A tryptophan sits in a helix of Glucan synthase 1-related protein, the target, at a site that also holds a glycine-rich loop and many acidic side chains. The binder is a helical minibinder of 78 residues.

Target sequence: MSEISAIWERIEAWHAANDQTENLNPGATAEALAQAEKDMGLTFPPEMRESLLRHDGSVDDSWPTGELLSLERMADERKVWMDLLQDGTFDGNASHNESSEALQPGWWNPAWIPLDADGGGNGAVIDLAPGPQGTVGQVIDMDHEVGPSGPKYVSLAAYLEAMLERLSEAEE

Starting binder: SERRRRRRRRARIRRFERRFERYKRRYENGRRDRRRGRNSLKFLYAWIRNVIRRNDYDEDEKRELYGLLREIREVLAE

Modelled complex:
Amino acid sequence: MSEISAIWERIEAWHAANDQTENLNPGATAEALAQAEKDMGLTFPPEMRESLLRHDGSVDDSWPTGELLSLERMADERKVWMDLLQDGTFDGNASHNESSEALQPGWWNPAWIPLDADGGGNGAVIDLAPGPQGTVGQVIDMDHEVGPSGPKYVSLAAYLEAMLERLSEAEE
Amino acid sequence: SERRRRRRRRARIRRFERRFERYKRRYENGRRDRRRGRNSLKFLYAWIRNVIRRNDYDEDEKRELYGLLREIREVLAE
């Protein structure tokens, strides 16, 4: 059993125990995944593909951080960032992360994929083009006022483990 | 429940309003912060448009959000 599958089994068990299974979307199709990769011009890491094939995000306001994004929602969120990047909105902001060897410089990067969203312009992001000391697939934070930071998690698996922990704490 | 979902949606609108007031002040009053204030307002504008397109909000809530978009545009035109 893969690490991603094992973690999802535990997250699913939590949802089932709390009568919230409907808050997890069904898995994406392989066709939708391939189309998303083509549209973004990116190749998703195996862990990301496996996770999306199992659950294509969550219902809004049902995830510990607000919303775990589906493929469609990832594209929508990414489009906002990409439009603003391309119109020069972030020119002059890049200096915030120049001291980090784990992240490439810049306020946004075309190889970043929104992973979750708090509904206010912030969220976790999967980084497919890290700096020299980073790891492809690392999870960073993006705050629209402060800029990117992290990585907070070395991998999607680590991110999902943390989400399971937060779900378990909310049980009380 | 519908009542709980409505409360969360309205709380989100109020958060947008508070962010707008903060970004407007930064844009209007801060010499060094004017560029960041402008960028934050442009981001907030684009984000609210995205939220409206999700069609989770009722007509009164949408009217409030469009009103906020208009205010942001007016500030940016100054």
């Amino acid at each position: 059993m893969s690490e991603i599958s094992a973690i999802w089994e535990r997250i699913e068990a939590w949802h089932a125990a709390n009568d919230q299974t409907e808050n997890l979307n069904p898995g994406a199709t392989a066709e939708a995944l391939a189309q998303a990769e083509k549209d973004m011009g990116l190749t998703f890491p195996p862990e990301m593909r496996e996770s999306l094939l199992r659950h294509d995000g969550s219902v809004d306001d049902s995830w510990p951080t607000g919303e775990l994004l589906s493929l469609e929602r990832m594209a929508d969120e990414r489009k906002v960032w990409m439009d603003l990047l391309q119109d020069g909105t972030f020119d002059g902001n890049a200096s915030h992360n120049e001291s980090s060897e784990a992240l490439q410089p810049g306020w946004w990067n075309p190889a970043w994929i929104p992973l979750d969203a708090d509904g206010g312009g912030n969220g976790a992001v999967i980084d497919l083009a890290p700096g020299p000391q980073g790891t492809v697939g690392q999870v960073i934070d993006m705050d629209h006022e402060v800029g990117p930071s992290g990585p907070k998690y070395v991998s999607l698996a680590a991110y999902l483990e943390a989400m399971l922990e937060r779900l378990s704490e909310a049980e009380e | 429940s519908e009542r709980r979902r409505r409360r969360r949606r309205r709380a989100r609108i109020r958060r947008f309003e508070r962010r707008f007031e903060r970004y407007k002040r930064r844009y209007e009053n801060g010499r060094r912060d004017r560029r960041r204030g402008r960028n934050s307002l442009k981001f907030l504008y684009a984000w609210i448009r995205n939220v409206i397109r999700r069609n989770d909000y009722d007509e009164d809530e949408k009217r409030e959000l469009y009103g906020l978009l208009r205010e942001i545009r007016e500030v940016l035109a100054e």

All structures and mutation effects here come from computational assessment of the interface, with no experiments behind them.

Problem: Binder F43, in helix 2, rests against target W81, L84, G121 and H144. What does F43W do?

Solution: Predicted affinity is about unchanged. Tryptophan keeps these neighbours and reaches target G120, while binder R12 loses its salt bridge to target D61. The pocket seems to accept a larger aromatic ring without rewarding it. Phenylalanine stays.

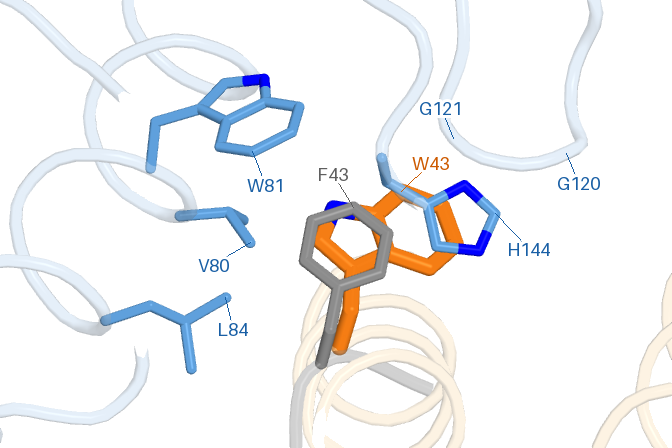
F43W near target W81, L84, G121 and H144, with the old side chain gray, the new one orange and target residues blue. Dashes in these pictures mark polar contacts in a single prediction; the text counts only contacts that most of the models share.

Problem: How does F43L fare in the same pocket?

Solution: It is expected to reduce affinity, and the binder can no longer be placed reliably. Leucine is hydrophobic too, but may lack the broad, flat surface needed to span the pocket.

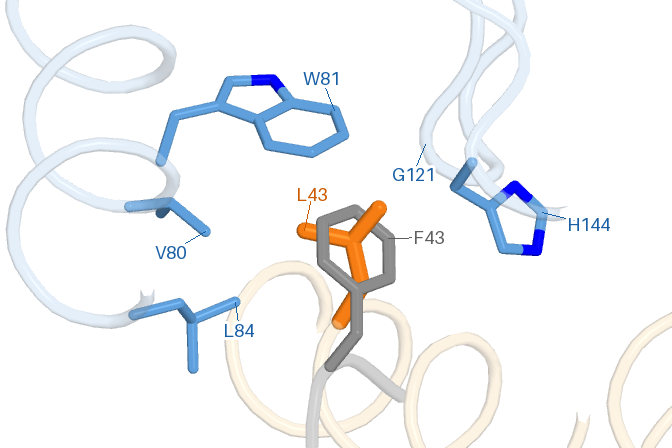
F43L with target V80, W81, L84, G121 and H144.

Problem: Binder R8, in helix 1, lies against target D61. What follows from R8M?

Solution: The mutation is predicted to be tolerated, but is not kept. Methionine still touches D61, suggesting that this contact needs no positive charge.

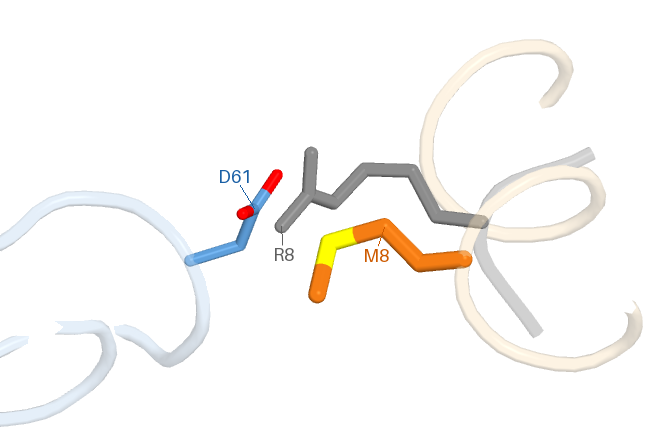
R8M beside target D61.

Problem: Binder Y23, in helix 1, leans on target H144 and E145 and hydrogen-bonds to both. What happens with Y23F?

Solution: The candidate is level with the start, which remains the best design so far. The hydrogen bonds vanish but the ring stays against both residues, so the hydroxyl appears dispensable.

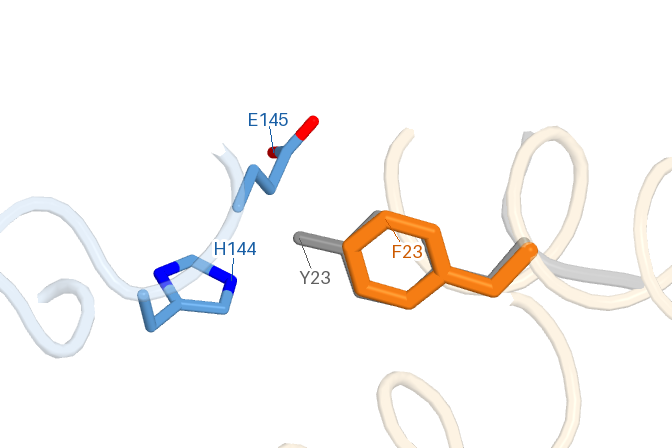
Y23F with target H144 and E145.

Problem: Binder W47, in helix 2, covers target E77 and the G119–G121 loop, hydrogen-bonding to the G119 backbone. What is the effect of W47Y?

Solution: Predicted affinity increases greatly, and Y47 is carried forward. Tyrosine still covers these residues, but its hydrogen bond goes to E77. Binder F43 also reaches target V80, and binder R35 meets target G92. The smaller ring probably seats better against the glycines while offering its hydroxyl to the carboxylate.

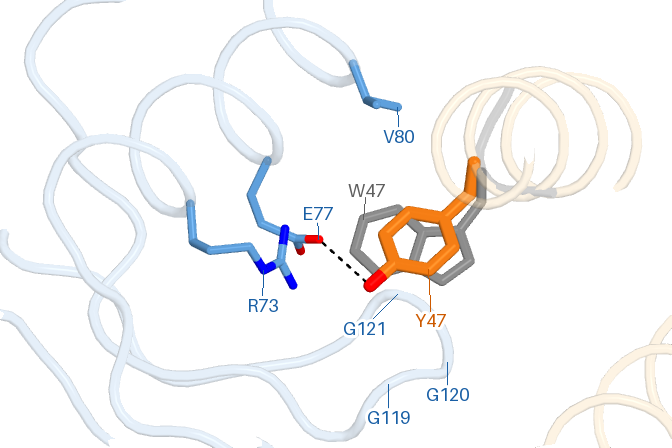
W47Y with target E77 and G119–G121.

Problem: Binder F43 now touches target V80, W81, L84, G121 and H144. What does F43Y bring?

Solution: It is predicted to be severely damaging. The ring keeps its neighbours, but binder F16 and Y47 both lose contact with target G120. Burying a hydroxyl in this largely nonpolar pocket may be costly and may disturb the fit along the loop.

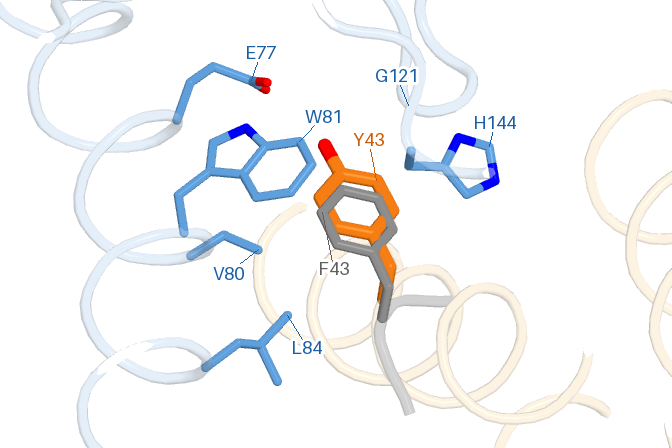
F43Y among target V80, W81, L84, G121 and H144.

Problem: Binder S40, in helix 2, only grazes target H144 and E145. What comes of S40N?

Solution: It is expected to enhance affinity, and N40 joins Y47 in the best design so far. Asparagine makes equally faint contact, but binder N50 gains a hydrogen bond to target E77, and binder R54 forms a salt bridge with target D60. The local contacts do not explain the gain, which may be indirect.

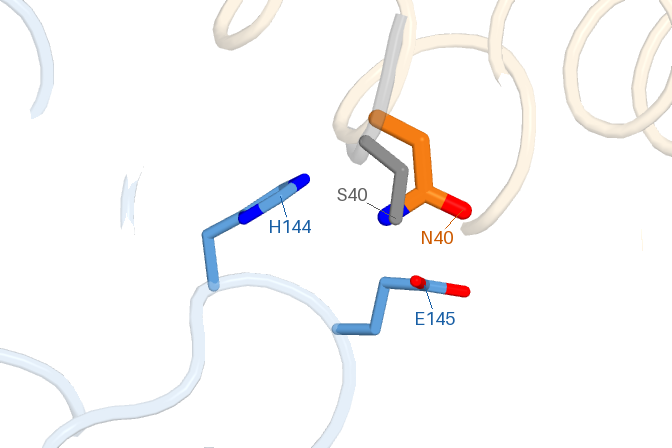
S40N near target H144 and E145.

Problem: With N40 in place, binder F43 occupies the same pocket. How does F43Y perform in this setting?

Solution: The candidate is inferior by the score. Tyrosine now hydrogen-bonds to the target G121 backbone, and binder N40 to the backbone of target H144 and E145. However, binder Y23 and N50 lose their bonds to target E145 and E77, respectively. Even with a partner, the hydroxyl seems a poor fit.

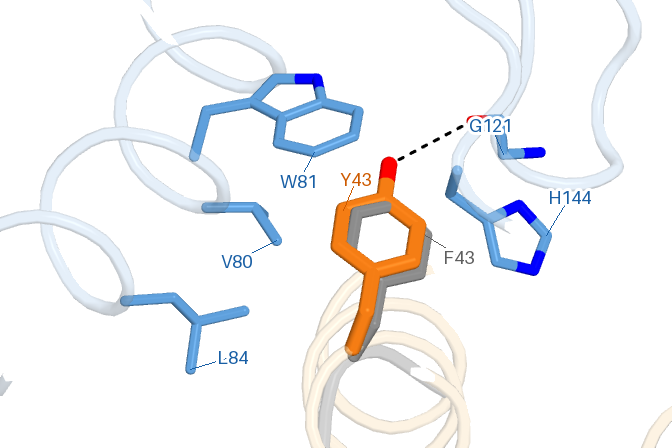
F43Y with target W81, L84, G121 and H144.

Problem: Binder R8 still adjoins target D61. What does R8W change?

Solution: Predicted affinity hardly moves, so arginine stays. Tryptophan touches target D60 and D61 and hydrogen-bonds to the latter. With arginine, methionine and tryptophan performing alike, this position probably contributes little.

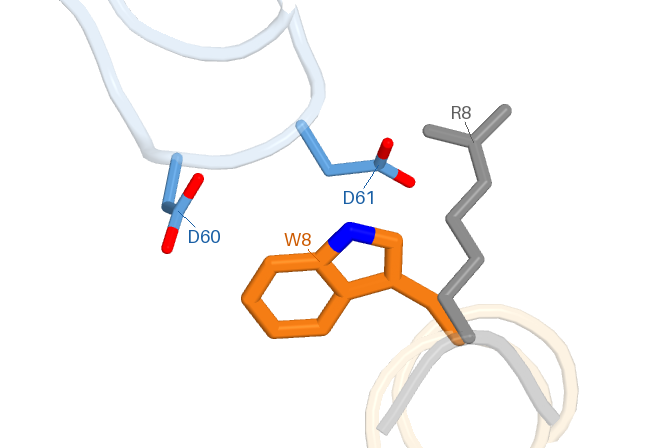
R8W beside target D60 and D61.

Problem: Binder N39, in helix 2, touches target T89 and hydrogen-bonds to its backbone and to target N93. What results from N39Q?

Solution: The mutation is predicted to be neutral and is left behind. Glutamine makes the same contacts, so there seems to be room for an amide of either length.

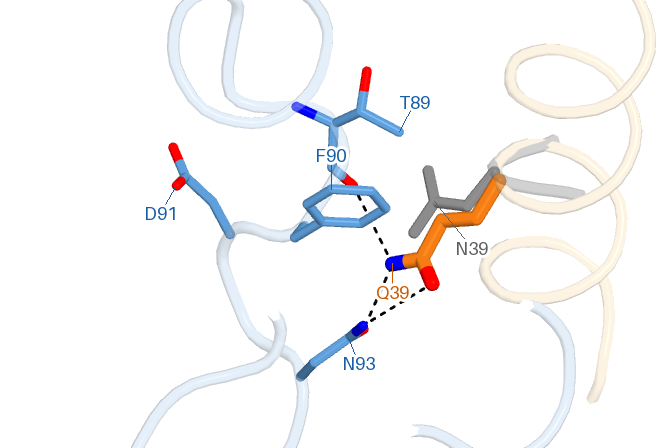
N39Q with target T89 and N93.

Problem: Binder R12, in helix 1, forms salt bridges with target D60 and D61. How does R12L compare?

Solution: No real change in affinity is expected, and R12 remains. Leucine gives up the bridges and settles against target G119, while binder R8 pairs with target D60, perhaps compensating.

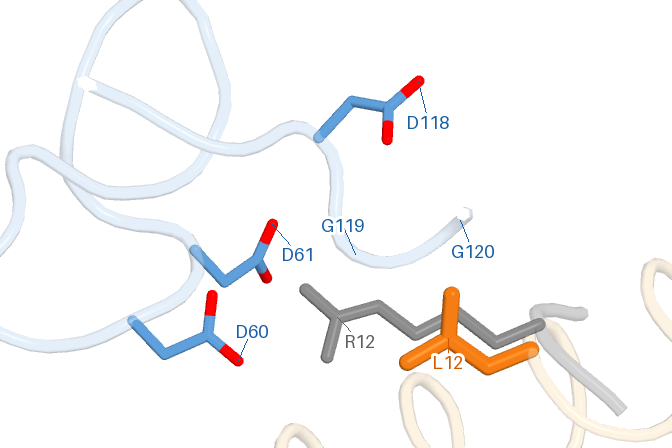
R12L with target D60, D61 and G119.

Problem: Binder R54, in helix 2, pairs with target D60 and E67 but also presses against the like-charged target R73. What does R54H do?

Solution: The score is much the same, so the mutation is not adopted. Histidine touches target E72, R73 and D76, hydrogen-bonding to D76. That bond and reduced repulsion may offset the lost salt bridges.

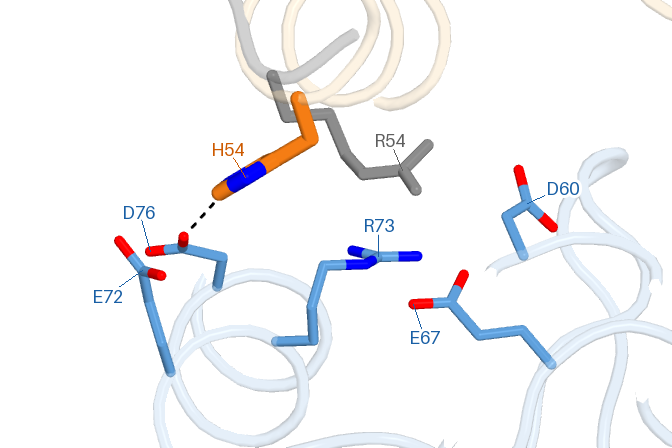
R54H among target D60, E67, E72, R73 and D76.

Problem: Binder F16, in helix 1, lies over target G120. What is the consequence of F16V?

Solution: Predicted affinity decreases sharply. Valine makes no lasting target contact, and binder Y47 leaves target E77, hydrogen-bonding to the target G119 backbone instead. The phenyl ring probably both covers the loop and holds Y47 in position. Valine's low helix propensity could add to the cost.

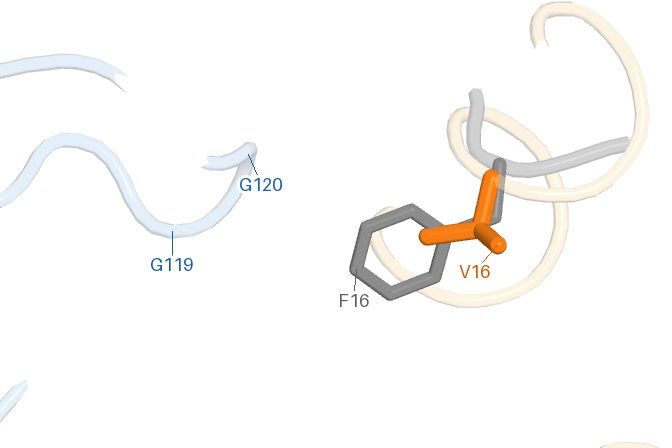
F16V near target G119 and G120.

Problem: Binder R26, in helix 1, has a salt bridge to target E145. What happens with R26F?

Solution: Affinity is predicted to hold steady, and arginine is retained. Phenylalanine finds no stable partner on the target. The bridge may be expendable because binder R22 also pairs with E145.

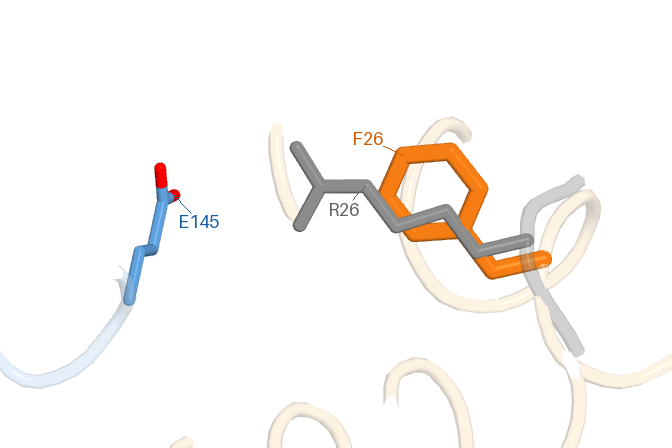
R26F near target E145.

Problem: Binder R15, in helix 1, just brushes target D118, G119 and G120. What follows from R15G?

Solution: It is predicted to be tolerated, without displacing the best design so far. Glycine has no persistent target contact, and binder R19, Y23 and N50 lose hydrogen bonds to target G120, E145 and E77, respectively. Those bonds apparently carry little weight here.

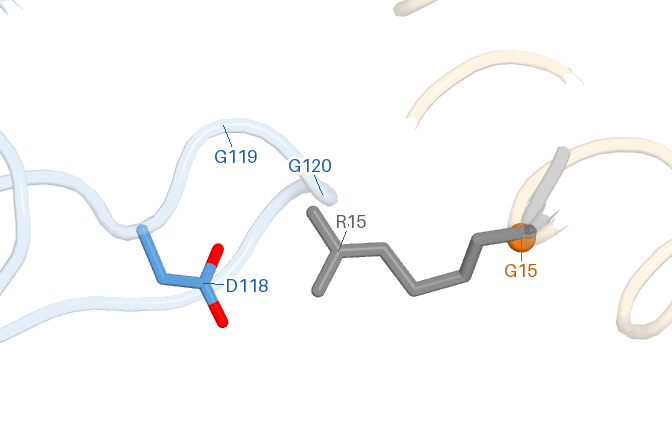
R15G with target D118, G119 and G120.

Problem: Binder R53, in helix 2, has marginal contact with target D76. What is the effect of R53Q?

Solution: Predicted affinity stays about where it was, and the mutation is dropped. Glutamine does not engage the target steadily, so the position appears peripheral.

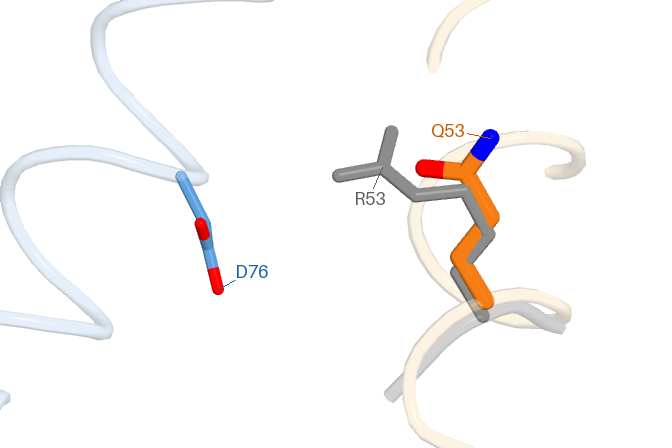
R53Q near target D76.

The best design overall is W47Y+S40N. It is far superior to the start by the score, and its interface is modelled with confidence.

Final binder: SERRRRRRRRARIRRFERRFERYKRRYENGRRDRRRGRNNLKFLYAYIRNVIRRNDYDEDEKRELYGLLREIREVLAE

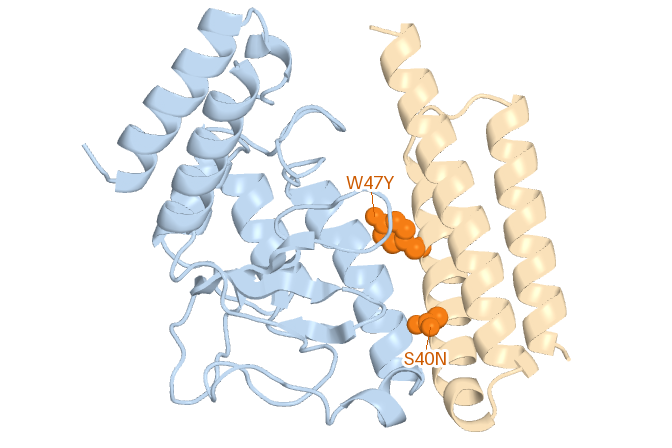
The final complex, with the target pale blue, the binder pale orange and the side chains that differ from the start as orange spheres.

The predictions favor an aromatic core at binder positions 16, 43 and 47. Position 47 does better with tyrosine than tryptophan, lying along the target's glycine loop and hydrogen-bonding to target E77. Position 16 favors phenylalanine over valine to cover target G120. Position 43 suits phenylalanine or tryptophan in the pocket around target W81 and L84. Asparagine is preferred to serine at binder position 40, for reasons that remain unclear.

Around this core, the binder's basic and polar side chains complement the acidic surface, but positions 8, 12, 15, 23, 26, 39, 53 and 54 each accept the single replacements tried. The predictions argue against leucine or tyrosine at 43, a short side chain at 16, and judging a mutation by added hydrogen bonds alone.